# Shaping a minibinder against a Corynebacterium ATP-binding protein

The target was an ATP-binding protein from Corynebacterium argentoratense, or possibly one domain of it: MFQSVDIKIGFKDSPRELTVSLSGDRDAVVGQIRGALEGSEQLLNLEDSLGRVYVVRVADISFVEIGTDSSRPVGFSV

The starting design was a helical minibinder of 69 residues: SEEERERRERIIRMLKRLVRILVKEKGLSLYEILRIVAMILRMMGVKDRYKIVAPLYREVRRVERELQQ

Predicted complex (target, then binder):
Amino acid sequence: MFQSVDIKIGFKDSPRELTVSLSGDRDAVVGQIRGALEGSEQLLNLEDSLGRVYVVRVADISFVEIGTDSSRPVGFSV
Amino acid sequence: SEEERERRERIIRMLKRLVRILVKEKGLSLYEILRIVAMILRMMGVKDRYKIVAPLYREVRRVERELQQ
Repeated sequence: MFQSVDIKIGFKDSPRELTVSLSGDRDAVVGQIRGALEGSEQLLNLEDSLGRVYVVRVADISFVEIGTDSSRPVGFSV
Repeated sequence: SEEERERRERIIRMLKRLVRILVKEKGLSLYEILRIVAMILRMMGVKDRYKIVAPLYREVRRVERELQQ
């Protein structure tokens, strides 16, 4: 069973929000985000569960909302 | 507490050695390394795992930048 965590990124001077679904458990994702924001890097690179890469300027981030863990079912059902 | 902080620091030091090996010798990506770290911490029963993952993220990024020089 795969785990994913939805995050929502808010930006300074914009009402738009970016929602990304990251693979992994919630504590690992929180650690990744805090590690990036607390560091000196100018860019945050995120890869979602579909392989899309998001490049976000750290200085433009207003907040990050980190959701709860979710599990995806194995197999297919209608 | 000071005891929890000291234990956390010891775990961070141990895992810094591991992540350096994973980057330098095994060529694992940041994503793969963070999944391994999270799994190890979960198996150890560590609480507040993000407090350990955050400095390890920064260590991986530091090593990656060194290898690009």

The site centered on a target helix, where small residues (Ala28, Gly31, Gly35 and Ala36) lay among Val30, Gln32 and Arg34. Acidic residues marked both ends, Asp25 and Asp27 at one and Glu38 and Glu41 at the other, and a nearby strand carried Asn45, Leu46 and Glu47. The binder faced this surface with its second and third helices.

Every structure and effect described here came from computer prediction of the interface, not from measurement. Each round made one swap in the baseline, the best binder so far.

## The contact face of the third helix

Round 1 changed arginine 49 to proline. The arginine had rested against the target's Asp27 and formed a salt bridge with it. Against the target, the proline form was predicted to perform about on a par with the baseline, and it was not kept. Proline still touched Asp27. Binder Ala38 gained contact with target Ala28, while binder Tyr31 traded a hydrogen bond to target Ser23 for contact with Glu47. These adjustments may have offset the lost salt bridge.

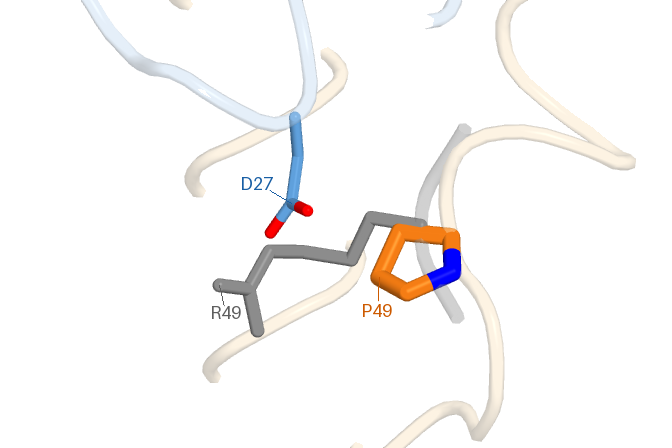
Arginine 49 to proline beside target Asp27, with the old side chain in gray, the new one in orange and the target in blue. These views use one predicted model apiece and draw its polar contacts as dashes; the text goes by what most predictions agree on, which may be fewer bonds.

Round 2 changed arginine 61 to leucine, replacing a side chain that lay against the target's Glu41 and paired with its charge. The swap likely disfavored complex formation and was dropped. The binder could no longer be placed reliably, perhaps because a hydrocarbon offered the carboxylate no partner.

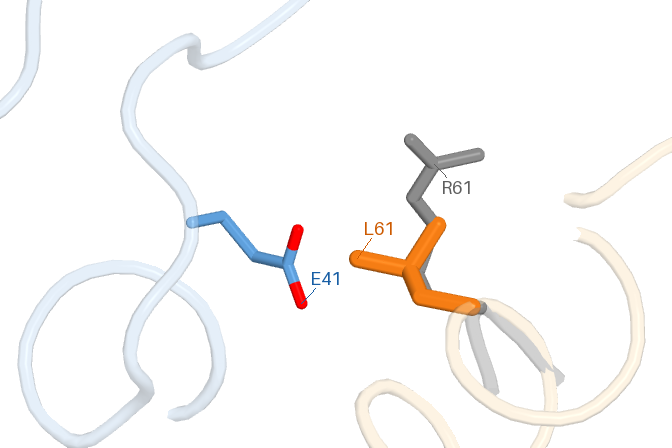
Arginine 61 to leucine, with target Glu41.

Round 3 changed tyrosine 50 to leucine, where the ring had lain against the target's Val30 and Arg34. The swap greatly weakened predicted binding and was discarded. No dependable arrangement of the complex emerged. A broad ring can cover both a valine and the long stem of an arginine, which leucine probably could not.

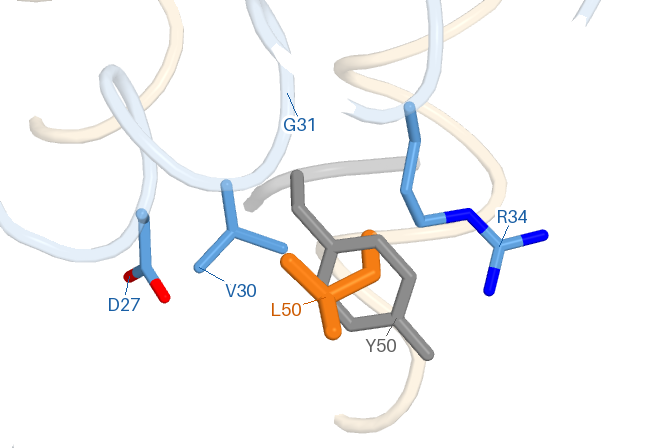
Tyrosine 50 to leucine, with target Asp27, Val30, Gly31 and Arg34.

## Around the contact face

Round 4 changed lysine 26 to arginine in the first helix, at a position without steady target contact. The arginine form was predicted to perform better and became the baseline. Arg26 made no steady contact either, and the binder lost its Tyr31 hydrogen bond to target Ser23 and its Ala54 contact with target Gly31. The contacts did not explain the gain.

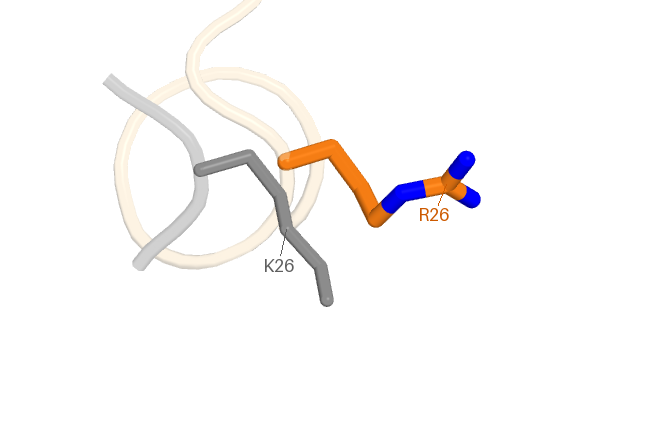
Lysine 26 to arginine, with no target residue close enough to draw.

Round 5 changed leucine 41 to alanine in the second helix, again away from any lasting contact. The swap likely favored complex formation, and it was carried forward with Arg26. Ala41 did not engage the target, but binder Ala38 now met target Asp27. Removing bulk may have let the helix settle differently.

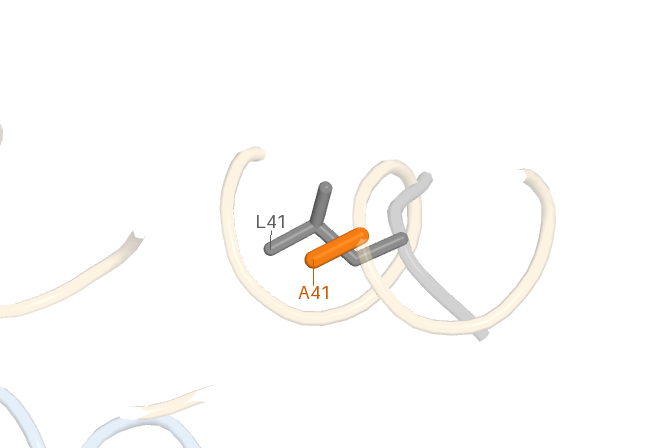
Leucine 41 to alanine, with no target residue within drawing range.

## The acidic ends and the surface between them

Round 6 changed arginine 61 to glutamine, at the salt bridge with target Glu41. The swap weakened predicted binding and was set aside. Glutamine only grazed Glu41. Binder Tyr57 also lost its hold on that glutamate, and binder Arg58 lost a hydrogen bond to the backbone of target Gly35, although binder Tyr31 gained contact with target Glu47. Taken with the leucine result, this suggested that position 61 needed positive charge, beyond mere polarity.

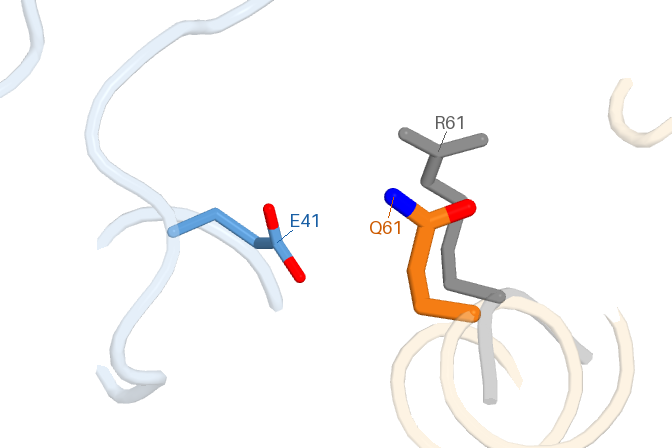
Arginine 61 to glutamine, with target Glu41.

Round 7 changed arginine 42 to asparagine in the second helix. The arginine had formed salt bridges with the target's Asp25 and Asp27. The asparagine form performed far worse than the baseline in the prediction, and its position on the target was uncertain. A short, neutral amide presumably could not hold the neighboring acids.

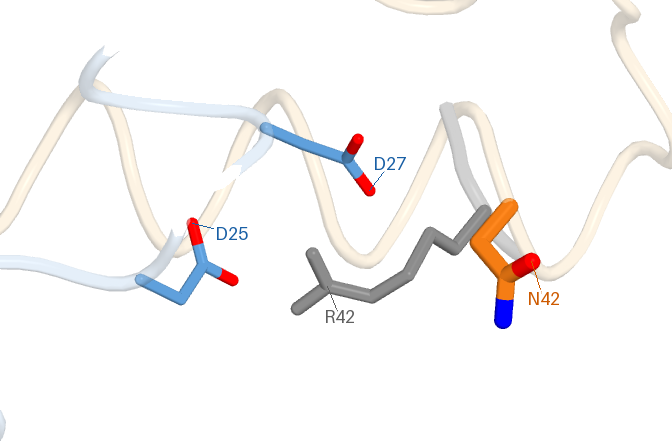
Arginine 42 to asparagine, with target Asp25 and Asp27.

Round 8 changed tyrosine 50 to isoleucine, opposite target Val30 and Arg34. The swap likely disfavored complex formation by a wide margin. Isoleucine still touched both residues, and binder Leu34 gained contact with target Ala28, so the contacts alone did not explain the loss. A branched side chain may have fitted less closely than a flat ring.

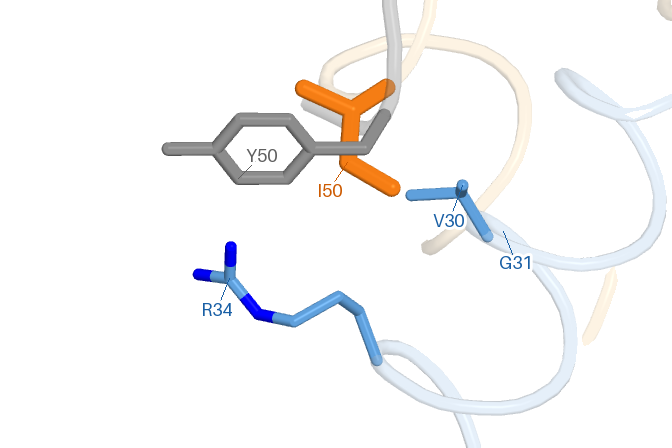
Tyrosine 50 to isoleucine, with target Val30, Gly31 and Arg34.

## The margins of the third helix

Round 9 changed leucine 56 to methionine, at a position with no persistent target contact. The swap left predicted binding about unchanged and was not adopted. Methionine also stayed out of the interface, and binder Arg58 lost its hydrogen bond to the backbone of target Gly35. Either hydrophobic residue seemed to serve here.

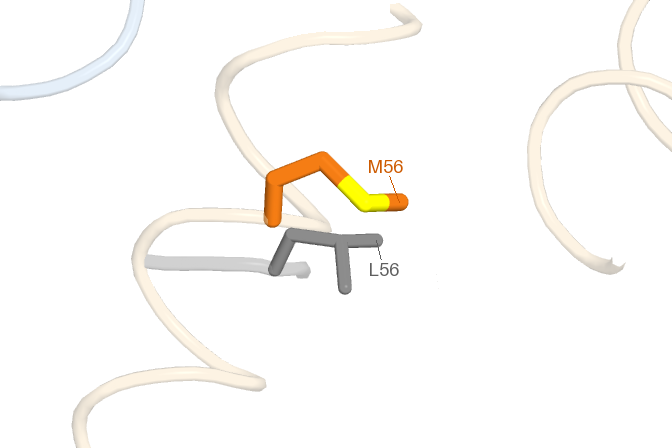
Leucine 56 to methionine, with no target residue near enough to show.

Round 10 changed glutamate 64 to glutamine, where the glutamate had no steady partner on the target. The glutamine form was predicted to outperform the baseline, so Gln64 joined Arg26 and Ala41. It made no steady contact itself, but binder Tyr31 gained a hydrogen bond to the backbone of target Asn45, while binder Tyr57 lost its packing against target Glu41. Removing a negative charge may have eased longer-range repulsion from the acidic site.

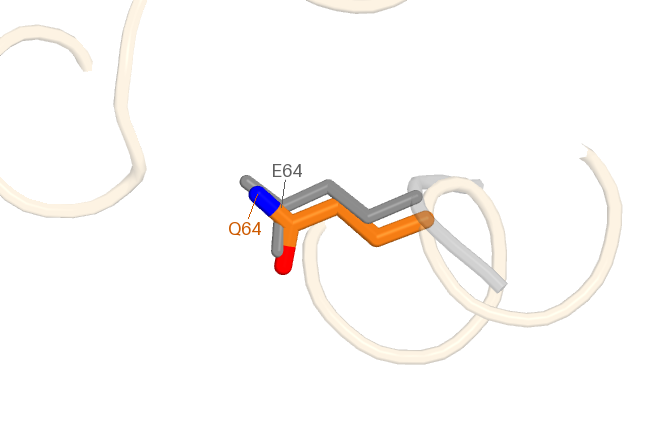
Glutamate 64 to glutamine, with no target residue close enough to draw.

## Along the target helix

Round 11 changed arginine 49 to tyrosine, at the salt bridge with target Asp27. The swap likely disfavored complex formation strongly, and the binder had no well-defined placement. Since proline had been tolerated in the starting design, lost charge was probably not the whole cause; the bulky ring may have fitted poorly.

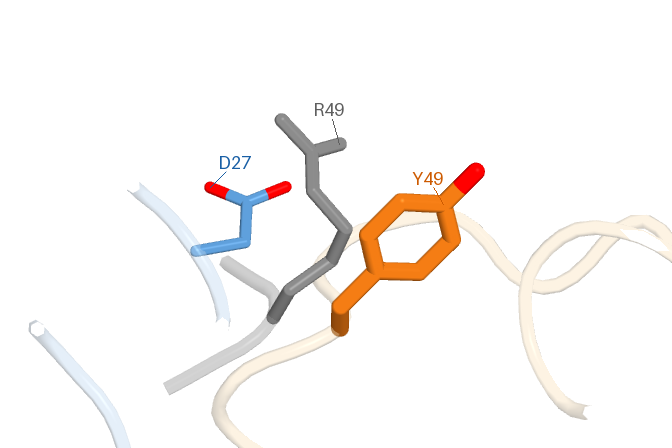
Arginine 49 to tyrosine, with target Asp27.

Round 12 changed tyrosine 50 to leucine again, now in the updated baseline, where the ring still met target Val30 and Arg34. The swap sharply weakened predicted binding and again left the complex poorly defined. The retained swaps had apparently not relieved the need for the ring.

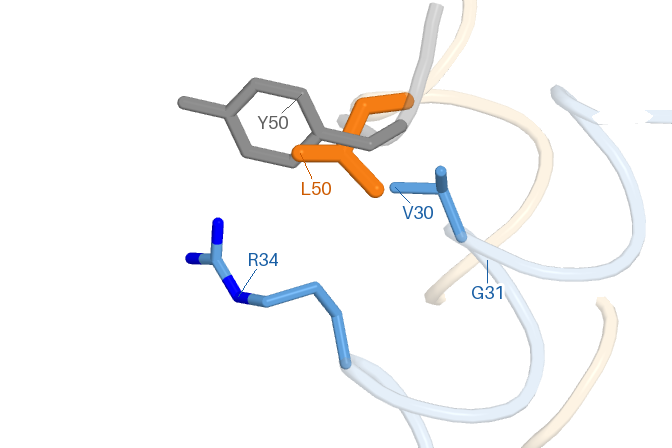
Tyrosine 50 to leucine, with target Val30, Gly31 and Arg34.

Round 13 changed alanine 54 to tyrosine. The alanine's methyl group had sat against target Arg34. The tyrosine form was predicted to perform far worse than the baseline and could not be positioned with confidence. The helices approached closely here, so a large ring probably held them apart.

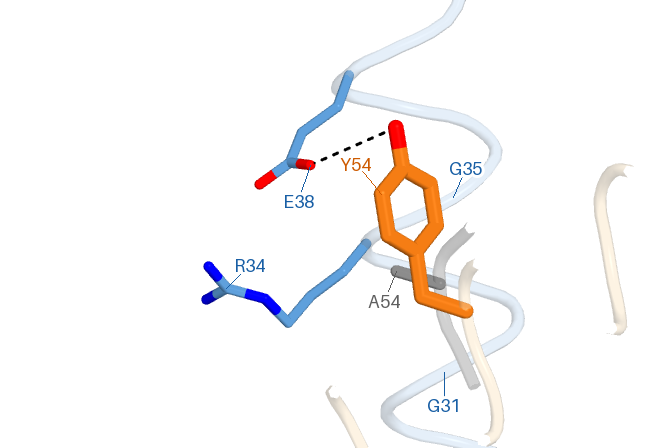
Alanine 54 to tyrosine, with target Gly31, Arg34, Gly35 and Glu38.

## The strand and the adjoining helix

Round 14 changed tyrosine 31 to aspartate in the second helix. The tyrosine had touched target Glu47 and hydrogen bonded to the backbone of Asn45. The swap likely left complex formation about unaffected, and tyrosine stayed. Aspartate gave up both contacts and put a like charge near Glu47, while binder Tyr57 regained packing against target Glu41. The strand contacts seemed to contribute little.

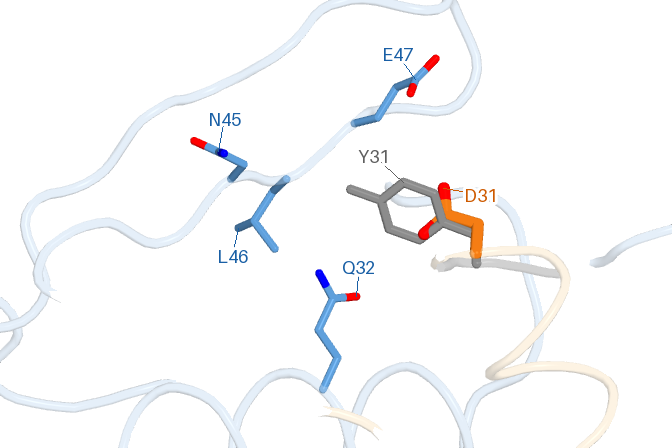
Tyrosine 31 to aspartate, with target Gln32, Asn45, Leu46 and Glu47.

Round 15 changed leucine 30 to tyrosine, where the leucine had only brushed target Gln32. The swap greatly weakened predicted binding. Yet the tyrosine lay against Gln32 and hydrogen bonded to it and to the backbone of target Asn45, while binder Ala54 and Tyr57 gained packing against target Gly31 and Glu41, respectively. These added contacts did not account for the result.

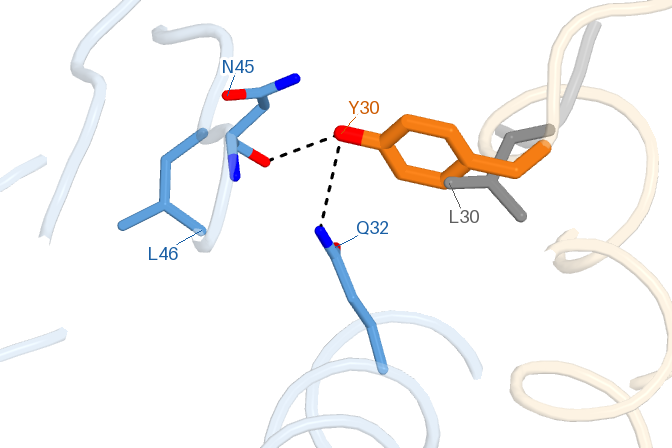
Leucine 30 to tyrosine, with target Gln32, Asn45 and Leu46.

Round 16 changed arginine 58 to aspartate in the third helix. The arginine had lain over target Gly35 and formed a salt bridge with Glu38. The aspartate form was predicted to perform far worse than the baseline. It made no lasting target contact, although binder Ala54 gained one with target Gly31. Reversing the charge probably turned attraction to Glu38 into repulsion.

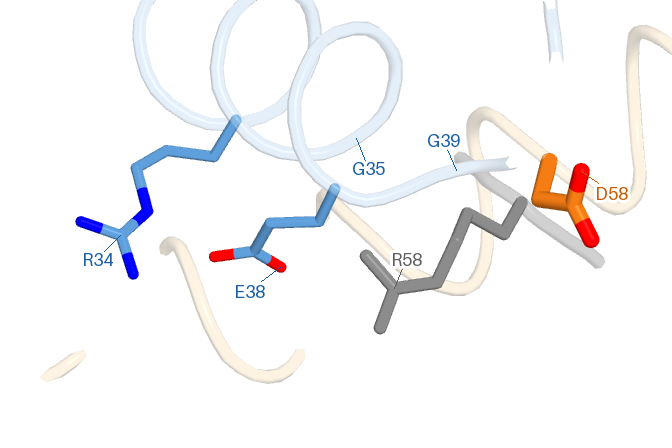
Arginine 58 to aspartate, with target Arg34, Gly35, Glu38 and Gly39.

Round 17 changed arginine 58 to valine, at the same contacts with target Gly35 and Glu38. The swap likely disfavored complex formation. Valine still covered Gly35 but could not form the salt bridge. Its retained packing and neutral charge may explain why it cost less than aspartate.

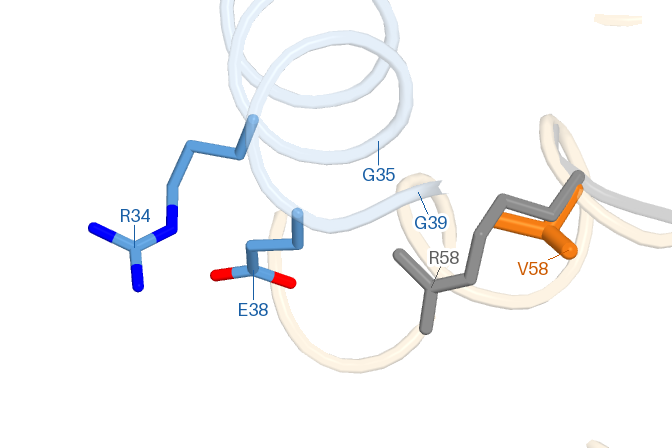
Arginine 58 to valine, with target Arg34, Gly35, Glu38 and Gly39.

Round 18 changed tyrosine 31 to isoleucine, where the tyrosine met target Asn45 and Glu47. The swap left predicted binding essentially unchanged and was not kept. Isoleucine made only glancing contact with target Gln32, further suggesting that the strand contacts were dispensable.

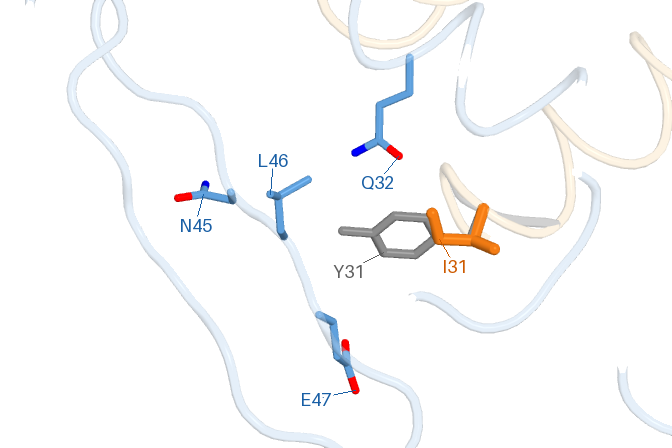
Tyrosine 31 to isoleucine, with target Gln32, Asn45, Leu46 and Glu47.

Round 19 changed tyrosine 50 to aspartate, opposite target Val30 and Arg34. The aspartate form was predicted to perform worse, and the baseline stood. Aspartate lost Val30 but stayed against Arg34 and formed a salt bridge with it. That pairing may have partly repaid the loss of the ring, as leucine and isoleucine could not.

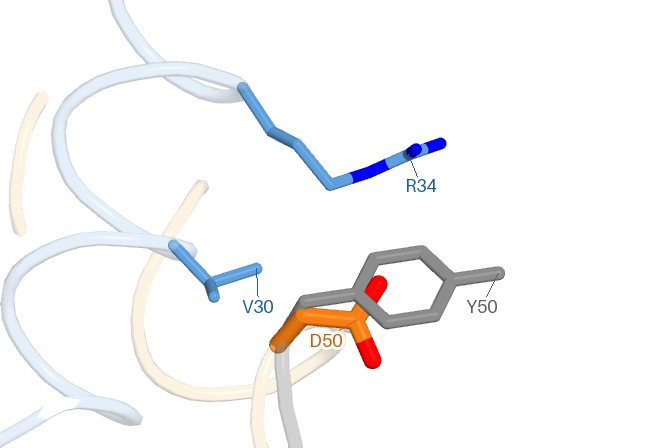
Tyrosine 50 to aspartate, with target Val30 and Arg34.

## The whole interface

The best design combined lysine 26 to arginine, leucine 41 to alanine and glutamate 64 to glutamine: SEEERERRERIIRMLKRLVRILVKERGLSLYEILRIVAMIARMMGVKDRYKIVAPLYREVRRVQRELQQ

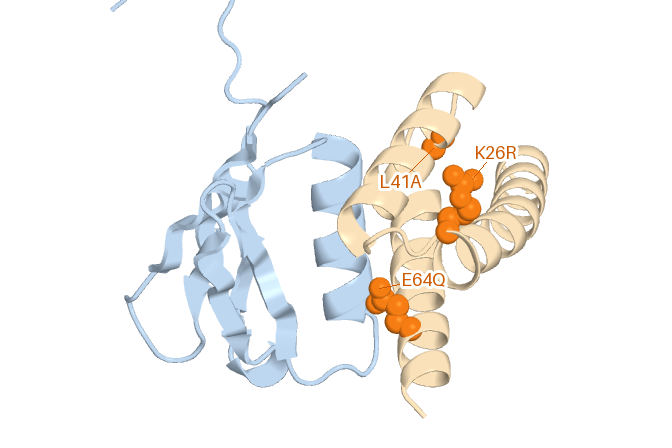
The final complex, with the target in pale blue, the binder in pale orange and the changed side chains Arg26, Ala41 and Gln64 as orange spheres.

This design was predicted to bind far better than the start, with a confidently modelled interface, although none of its swapped residues steadily touched the target.

The predictions favored long, positive side chains facing the target's acidic ends: binder Arg42 against Asp25 and Asp27, Arg58 against Glu38, and Arg61 against Glu41. Between them, they favored tyrosine at binder position 50, over target Val30 and Arg34, and a small residue at 54. Binder Leu34, Ala38, Val53, Tyr57 and Arg65 also lined the interface but were never varied. Position 31 tolerated quite different side chains, and position 49 tolerated proline. The changes to avoid, by these predictions, were removing the positive charge at 42, 58 or 61, replacing the ring at 50, and introducing a bulky tyrosine at 30, 49 or 54.